Designing a minibinder against ribosomal protein uL18

A tyrosine on a β-strand of the target offers a binder both an aromatic ring to lean on and a hydroxyl to hydrogen-bond with. The target is bacterial uL18, a protein of the large ribosomal subunit.

Target sequence: MRADAKRAARVRRHGRVRKKVSGTADRPRLAVYRSNRHIYAQLVDDGAARTLASASDLALAEGDKKVRAKQVGATLAERARAAGVDRAVFDRGGRLYHGRVKELADGAREGGLHI

Starting minibinder, 87 residues: EIKELIIIIMPPDMPPEHKKIFEEHVKDEIEEAEESGLPFLILVVRSDGSREARGKGIKSSLLEEAKRVMSGPKKEVIEYLKRLLSQ

Modelled complex:
Amino acid sequence: MRADAKRAARVRRHGRVRKKVSGTADRPRLAVYRSNRHIYAQLVDDGAARTLASASDLALAEGDKKVRAKQVGATLAERARAAGVDRAVFDRGGRLYHGRVKELADGAREGGLHI
Amino acid sequence: EIKELIIIIMPPDMPPEHKKIFEEHVKDEIEEAEESGLPFLILVVRSDGSREARGKGIKSSLLEEAKRVMSGPKKEVIEYLKRLLSQ
């Protein structure tokens, strides 16, 4: 099953070259890390190897993963504002599957982060 | 040549219980890059000082350089990242 899912995803992506997205201090890269149970996001200045803000759903009460992902996005936007950041570059390549990553991005936008 | 350059930076203040999320993401990025069939270089910088370079489909001299730099001083890693990103 895992191998079949990987083959299907690969076929969908073979016709595209993934583009490099890089972040800076005034327009950091929104990087999203997810597992089956949790989601974590950060704003990265790539040239300085430095995280400007971060958020995750590990401290949130148990509940719907998509609802938590949206809250993570909102929290990230709040922390970005506190760090003087109002915009980010979101790498949406071929990996943006749907679901929780979309909910996180929506939460960040609703929180005022220009993506 | 490198068609995919992926730089993965671990937040310096990530608590130990969050490290598992980070490691699962690194694994997923490597798997997706291998499945793409495109020449790639993935550079991982962890908050505990450990670093990793993975690549496939690029010149071996490029991959060996990446591995050498990532095993060396932090100052050289930052200079290397800036050089890669300016291209």
């Amino acid at each position: 099953m895992r191998a079949d899912a990987k083959r299907a995803a690969r076929v969908r992506r073979h016709g595209r070259v993934r583009k490099k997205v890089s972040g800076t201090a005034d327009r950091p890269r929104l990087a999203v890390y997810r597992s089956n149970r949790h989601i974590y996001a950060q704003l990265v200045d790539d040239g300085a190897a430095r995280t400007l803000a971060s958020a995750s759903d590990l401290a949130l009460a148990e509940g719907d993963k998509k609802v938590r992902a949206k809250q993570v996005g909102a929290t990230l936007a709040e922390r970005a504002r506190a760090a003087g950041v109002d915009r980010a570059v979101f790498d949406r390549g071929g990996r943006l599957y749907h679901g929780r990553v979309k909910e996180l991005a929506d939460g960040a936008r609703e929180g005022g982060l220009h993506i | 040549e490198i068609k995919e350059l992926i730089i993965i930076i671990m937040p310096p203040d990530m608590p130990p219980e969050h490290k598992k999320i980070f490691e699962e993401h690194v694994k997923d990025e490597i798997e997706e890059a291998e499945e793409s069939g495109l020449p790639f270089l993935i550079l991982v910088v962890r908050s505990d000082g450990s670093r990793e370079a993975r690549g496939k489909g690029i010149k071996s001299s490029l991959l060996e350089e990446a591995k050498r730099v990532m095993s060396g001083p932090k100052k050289e890693v930052i200079e290397y990242l800036k050089r890669l990103l300016s291209q």

All structures and changes in binding described here come from computation, not measurement.

That tyrosine is the target's Tyr33. At the start, the binder's first helix lies against it and reaches the target's Tyr40, Leu58 and Arg95. The binder's first strand runs past the target's Arg29, Gln42, Val44 and Ala49, and its third helix meets the target's Asp46 and Gly47. Each candidate carries mutations in the binder and is compared with the working design, the best one so far.

1. Glutamate 4 goes to phenylalanine and leucine 85 to asparagine. Glu4, on the first strand, forms a salt bridge with the target's Arg18, while Leu85, on the third helix, rests against the target's Lys20 and Asp46. If these mutations are made, binding is likely to be poorer, so the starting design stays. No reliable binding arrangement emerges. Losing the charge pair or the nonpolar contact could be responsible, but the two cannot be separated.

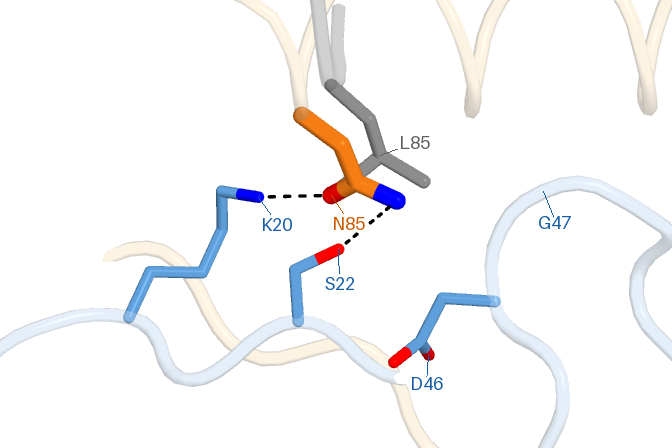
Leucine 85 to asparagine, with the old side chain gray, the new one orange, and the target's Lys20, Ser22, Asp46 and Gly47 blue. Only one of the repeated predictions is pictured each time, with dashes for its possible hydrogen bonds; the text follows the consensus of the predictions, so the two can differ.

2. Methionine 14 goes to leucine and glutamate 29 to glutamine. Met14, in the loop after the first strand, touches the target's Tyr40, and Glu29, on the first helix, pairs with the target's Arg95. Compared with the working design, this candidate is predicted to preserve affinity, and it is not adopted. Leu14 has no lasting contact, while Gln29 hydrogen-bonds to the target's Arg18, which may offset what is lost.

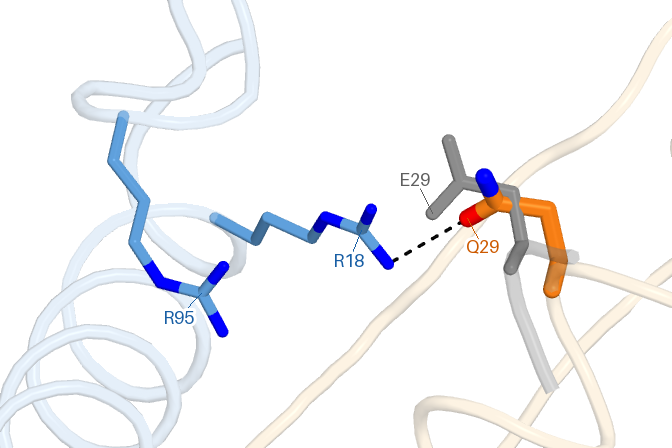
Glutamate 29 to glutamine, with the target's Arg18 and Arg95.

3. On the first helix, histidine 18 goes to asparagine and lysine 20 to glutamate. His18 lies against the target's Tyr40 and Leu58 and hydrogen-bonds to its Ser56; the binder's Lys20 has no consistent partner. In terms of predicted binding, the pair leaves the binder on par with the working design, which is retained. Asn18 keeps only the Leu58 contact. Gains elsewhere may compensate, including a hydrogen bond from the binder's Asp13 to the target's Ser54.

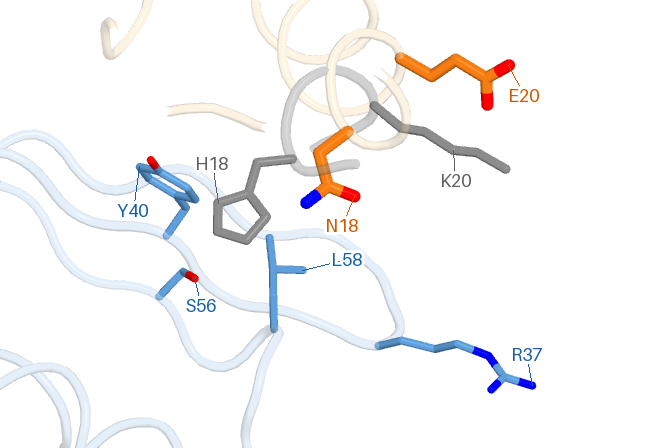
Histidine 18 to asparagine and lysine 20 to glutamate, with the target's Arg37, Tyr40, Ser56 and Leu58.

4. Proline 11 goes to lysine. This loop proline sits against the target's Tyr40, Gln42 and Thr51. Here the lysine variant is assessed, and its computed binding is far weaker than that of the working design, so it is dropped. The binder cannot be placed on the target with confidence. A long, positively charged side chain plausibly fits badly in a spot that held a compact ring.

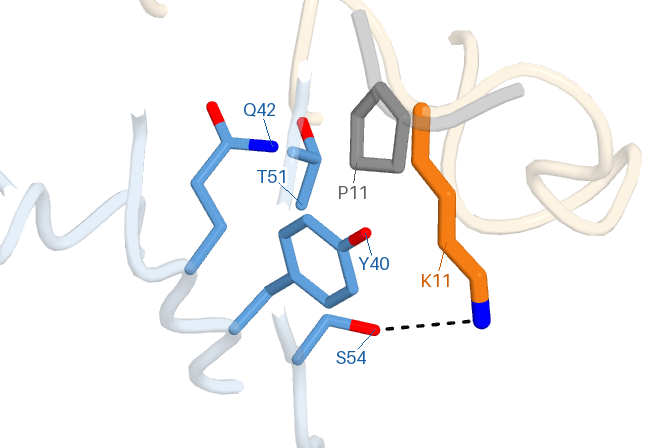
Proline 11 to lysine, with the target's Tyr40, Gln42, Thr51 and Ser54.

5. Lysine 3 goes to tryptophan and isoleucine 9 to methionine. Lys3, near the chain's start, only grazes the target's Val17 and Arg18. Ile9, on the first strand, touches the target's Val44 and Ala49, and its backbone hydrogen-bonds to the target's Tyr33 and Gln42. Built from the working design, this variant is expected to bind neither more nor less strongly, and it is set aside. The binder shifts, and Trp3 meets Val17 and makes a backbone hydrogen bond with Arg18. Met9 keeps all of isoleucine's partners, suggesting that another nonpolar side chain can serve here.

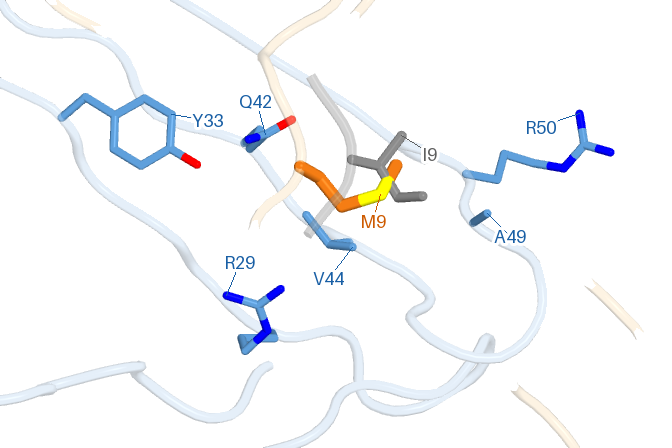
Isoleucine 9 to methionine, with target residues including Tyr33, Gln42, Val44 and Ala49.

6. On the first helix, histidine 25 goes to valine and glutamate 35 to aspartate. His25 leans on the target's Tyr33, and Glu35 just brushes the target's Arg10. Together these mutations are predicted to disfavor binding, and neither is kept. The modelled complex is too uncertain to supply new contacts. Both new residues are relatively poor helix formers, which may contribute.

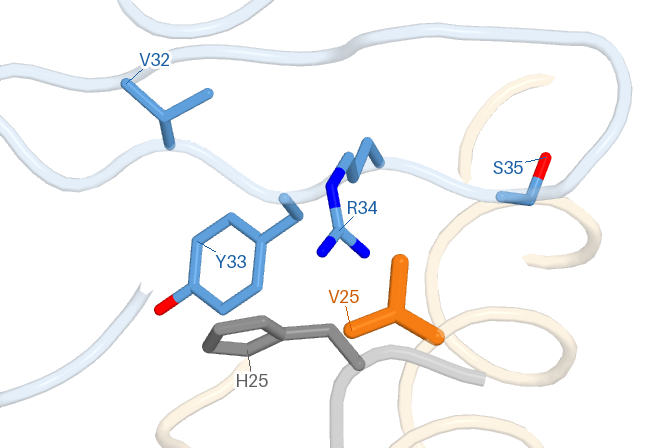
Histidine 25 to valine, with the target's Val32, Tyr33, Arg34 and Ser35.

7. Proline 11, the loop residue against the target's Tyr40, Gln42 and Thr51, goes to aspartate. If this mutation is made, binding is likely to be better, and the candidate becomes the working design. Asp11 hydrogen-bonds to the target's Tyr40 and Ser54 and still touches Thr51. A short carboxylate seems well suited to accepting hydrogen bonds from this cluster of hydroxyls, something lysine's side chain cannot do.

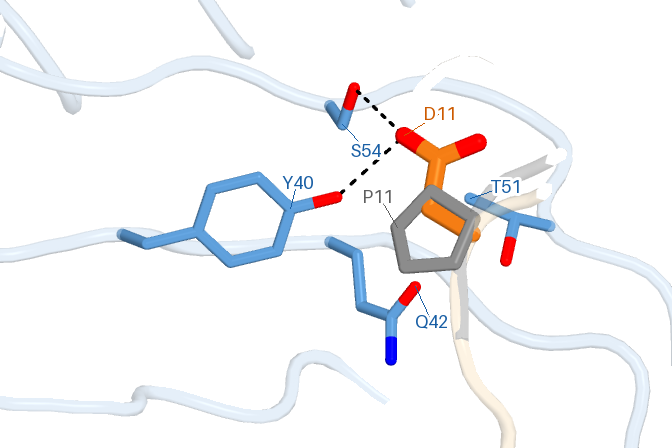
Proline 11 to aspartate, with the target's Tyr40, Gln42, Thr51 and Ser54.

8. Glutamate 17 goes to methionine and lysine 82 to aspartate. Glu17, on the first helix, touches the target's Leu58, and Lys82, on the third, touches the target's Gly47. Compared with the working design, the pair is predicted to reduce affinity sharply and is discarded. No dependable complex is obtained. Asp82 might be repelled by the target's Asp46, next to Gly47, although the methionine could also be at fault.

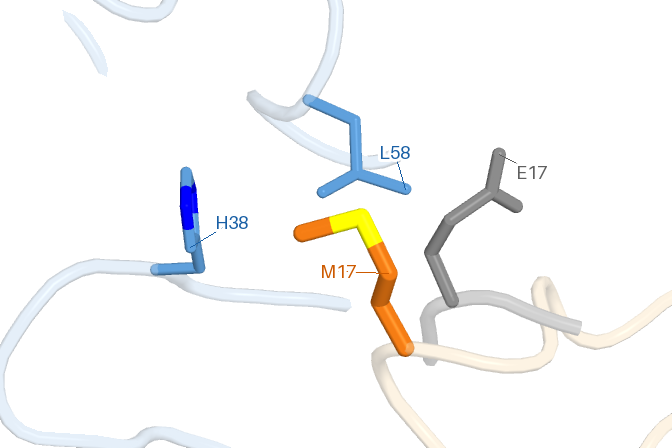
Glutamate 17 to methionine, with the target's His38 and Leu58.

9. Glutamate 31, a first-helix residue with no persistent target contact, goes to leucine. In terms of binding, this presumably leaves the modelled binder level with the working design, which stands. Leu31 finds no regular partner either, so the added nonpolar surface probably goes unused.

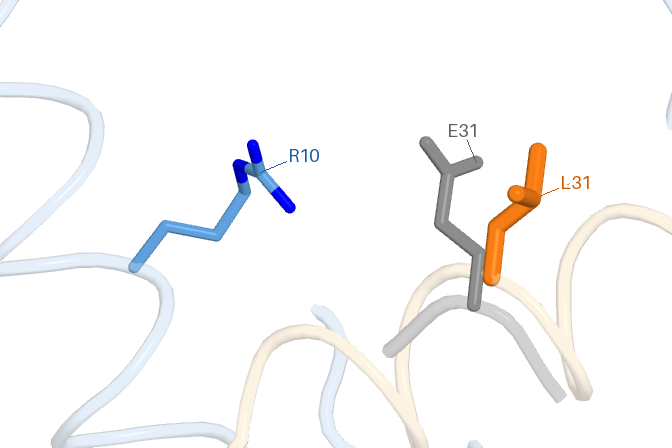
Glutamate 31 to leucine, with the target's Arg10.

10. Histidine 25, which rests on the target's Tyr33, goes to valine, this time alone. It is the single mutation that is assessed, and predicted binding is weaker than that of the working design, so histidine stays. Val25 still touches Tyr33, but two hydrogen bonds disappear: from the binder's Ile9 backbone to Tyr33, and from its His18 to the target's Ser56. Histidine may therefore help seat the binder so that distant contacts line up. Valine could likewise account for the loss in candidate 6.

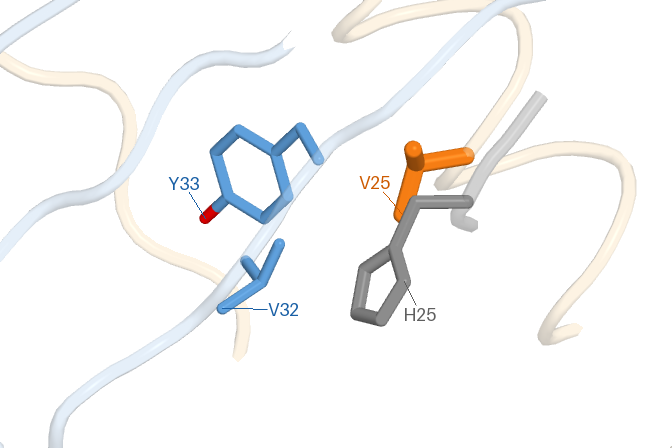
Histidine 25 to valine, with the target's Val32 and Tyr33.

11. Isoleucine 21 goes to valine. From the first helix, Ile21 contacts the target's Tyr33, Arg34 and His38. This variant of the working design is computed to be neither the stronger nor the weaker binder, and it is not taken forward. Val21 loses His38, and the same two hydrogen bonds vanish as in candidate 10. Here, however, the binder's Asp11 backbone bonds to the target's Gln42 and its Pro15 meets the target's Tyr40 and Leu58, perhaps restoring the balance.

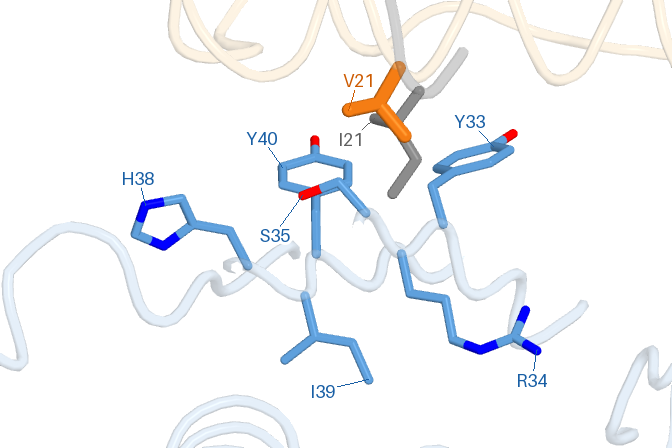
Isoleucine 21 to valine, with target residues including Tyr33, Arg34, His38 and Tyr40.

12. Isoleucine 6 and histidine 25 both go to tryptophan. Ile6, on the first strand, scarcely reaches the target's Arg18, while His25 lies on the target's Tyr33. These mutations in the binding region are expected to disfavor binding and are rejected. Trp6 meets the target's His14 and Gly93, and Trp25 spreads over its Ala31, Tyr33, Tyr40 and Gln42. The binder shifts, and its Ile9 and Asp11 lose their hydrogen bonds to the two tyrosines. The bulky rings may displace more useful contacts than they add.

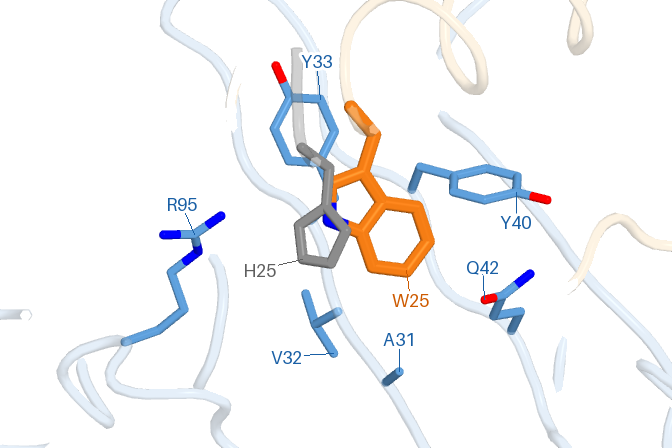
Histidine 25 to tryptophan, with target residues including Ala31, Tyr33, Tyr40 and Gln42.

13. Isoleucine 9 goes to proline. Ile9 lies against the target's Val44 and Ala49, with backbone hydrogen bonds to the target's Tyr33 and Gln42. If this mutation is made, binding is likely to be far better, and Pro9 joins Asp11 in the working design. The binder shifts. Pro9 keeps Val44 and Ala49, adds the target's Arg50 and Thr51, and trades the old backbone bonds for one to Thr51. The binder's Ile7 gains the target's Asp46 and Ala49, while Asp11 exchanges its bond to Tyr40 for one to the backbone of the target's Ser54. Proline lacks an amide hydrogen and often disrupts strands, but here its rigid ring appears to favor a closer fit, even though the binder's His18 loses its bond to the target's Ser56.

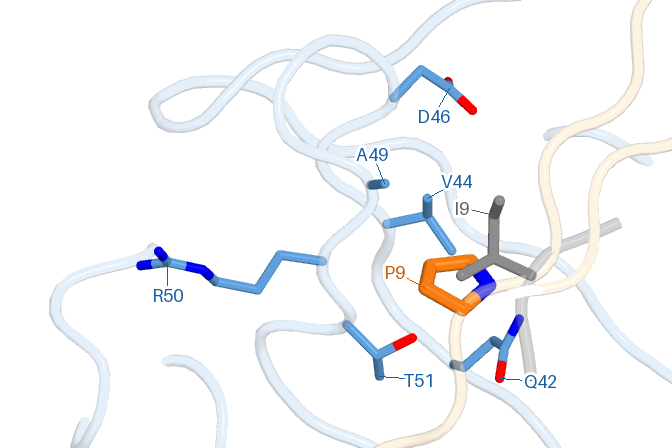
Isoleucine 9 to proline, with target residues including Val44, Ala49, Arg50 and Thr51.

14. Histidine 18 goes to asparagine and isoleucine 42 to valine. His18 now touches only the target's Leu58, and Ile42, on the binder's second strand, has no stable target contact. Compared with the working design, the pair is predicted to enhance affinity, and both mutations are carried forward. Asn18 hydrogen-bonds to the target's Ser56, while Val42 remains without a partner. Asparagine makes no such bond in candidate 3, so its value may depend on the binder's new position. An indirect contribution from Val42 cannot be excluded.

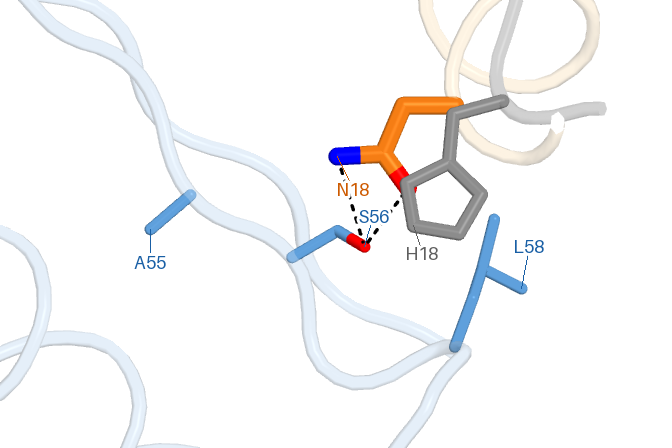
Histidine 18 to asparagine, with the target's Ala55, Ser56 and Leu58.

15. Glutamate 24 goes to glutamine and leucine 85 to phenylalanine. Glu24, on the first helix, touches and hydrogen-bonds to the target's Tyr33, and Leu85 rests on the target's Asp46. In terms of predicted binding, these mutations make the binder far inferior to the working design, and they are abandoned. Gln24 touches Tyr33 without the hydrogen bond, Phe85 adds the target's Ser22, and the binder's His25 leaves the target's Tyr40. The losses at the tyrosines may matter, but the binder also gains a bond from its Asp28 to Tyr33 and salt bridges to the target's Arg16, so contacts alone do not explain so large a drop.

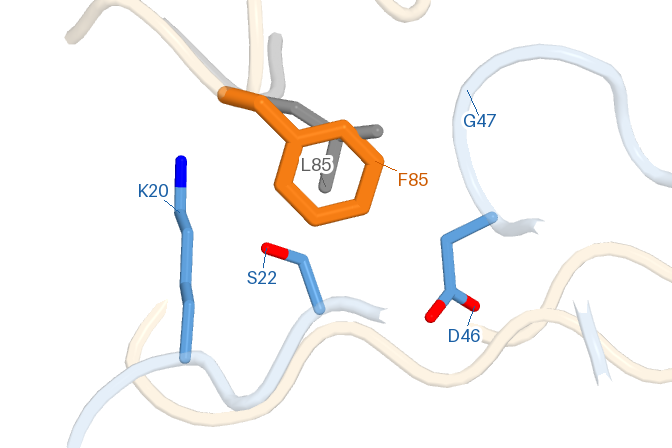
Leucine 85 to phenylalanine, with the target's Lys20, Ser22, Asp46 and Gly47.

16. Glutamate 1, at the binder's tip and without a regular target contact, goes to threonine. When this variant is assessed, its computed binding is on par with that of the working design, which is kept. Thr1 also fails to engage the target, which probably explains the indifference.

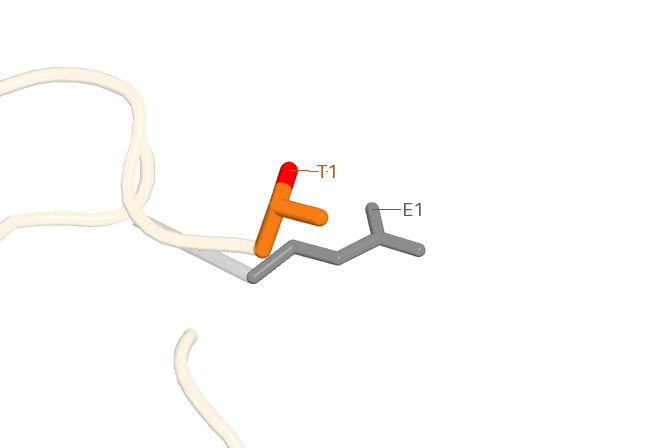
Glutamate 1 to threonine, with the old binder overlaid on the new pose and no target residue near enough to draw.

The best design overall is candidate 14, which is predicted to bind far better than the start and has a confidently modelled interface. It carries isoleucine 9 to proline, proline 11 to aspartate, histidine 18 to asparagine and isoleucine 42 to valine.

Final sequence: EIKELIIIPMDPDMPPENKKIFEEHVKDEIEEAEESGLPFLVLVVRSDGSREARGKGIKSSLLEEAKRVMSGPKKEVIEYLKRLLSQ

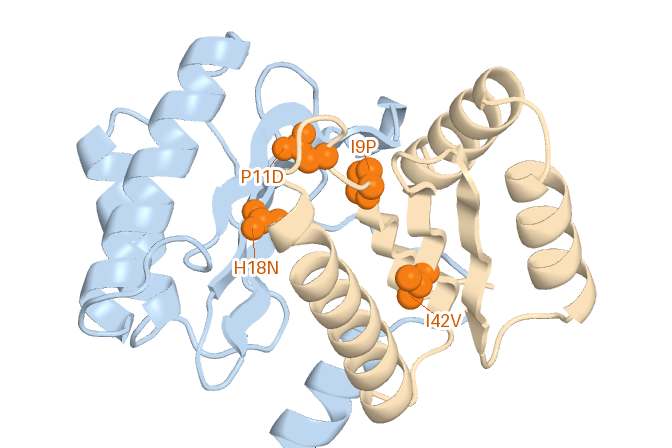
The whole final complex, with the target pale blue, the binder pale orange and the side chains that differ from the start as orange spheres.

What does this target want from a binder? Along the first strand and its loop, the predictions favor nonpolar residues followed by a short hydrogen-bond acceptor. Ile7 lies on the target's Asp46 and Ala49, Pro9 fits against its Val44 and Ala49 through Thr51, and Asp11 bonds to its Ser54. Pro9 and Asp11 have the clearest support, since each was introduced alone.

On the first helix, the favored design covers the target's Tyr33 and Tyr40 with Ile21, Phe22, Glu24 and His25, combining nonpolar surface with a hydrogen bond. The small polar Asn18 reaches the target's Ser56, and the acidic Glu29 and Glu32 pair with its Arg95. From the third helix, the aliphatic Ile78, Leu81 and Leu85 meet the target's Ala48, Ala49 and Asp46.

The predictions argue directly against lysine at binder position 11 and valine at 25. Tryptophans at 6 and 25, and the replacements tried at 4, 17, 24, 82 and 85, also deserve caution, though they were tested only in pairs. Extra contacts do not guarantee better predicted binding, and a mutation that looks neutral may be worth another try once the binder has shifted.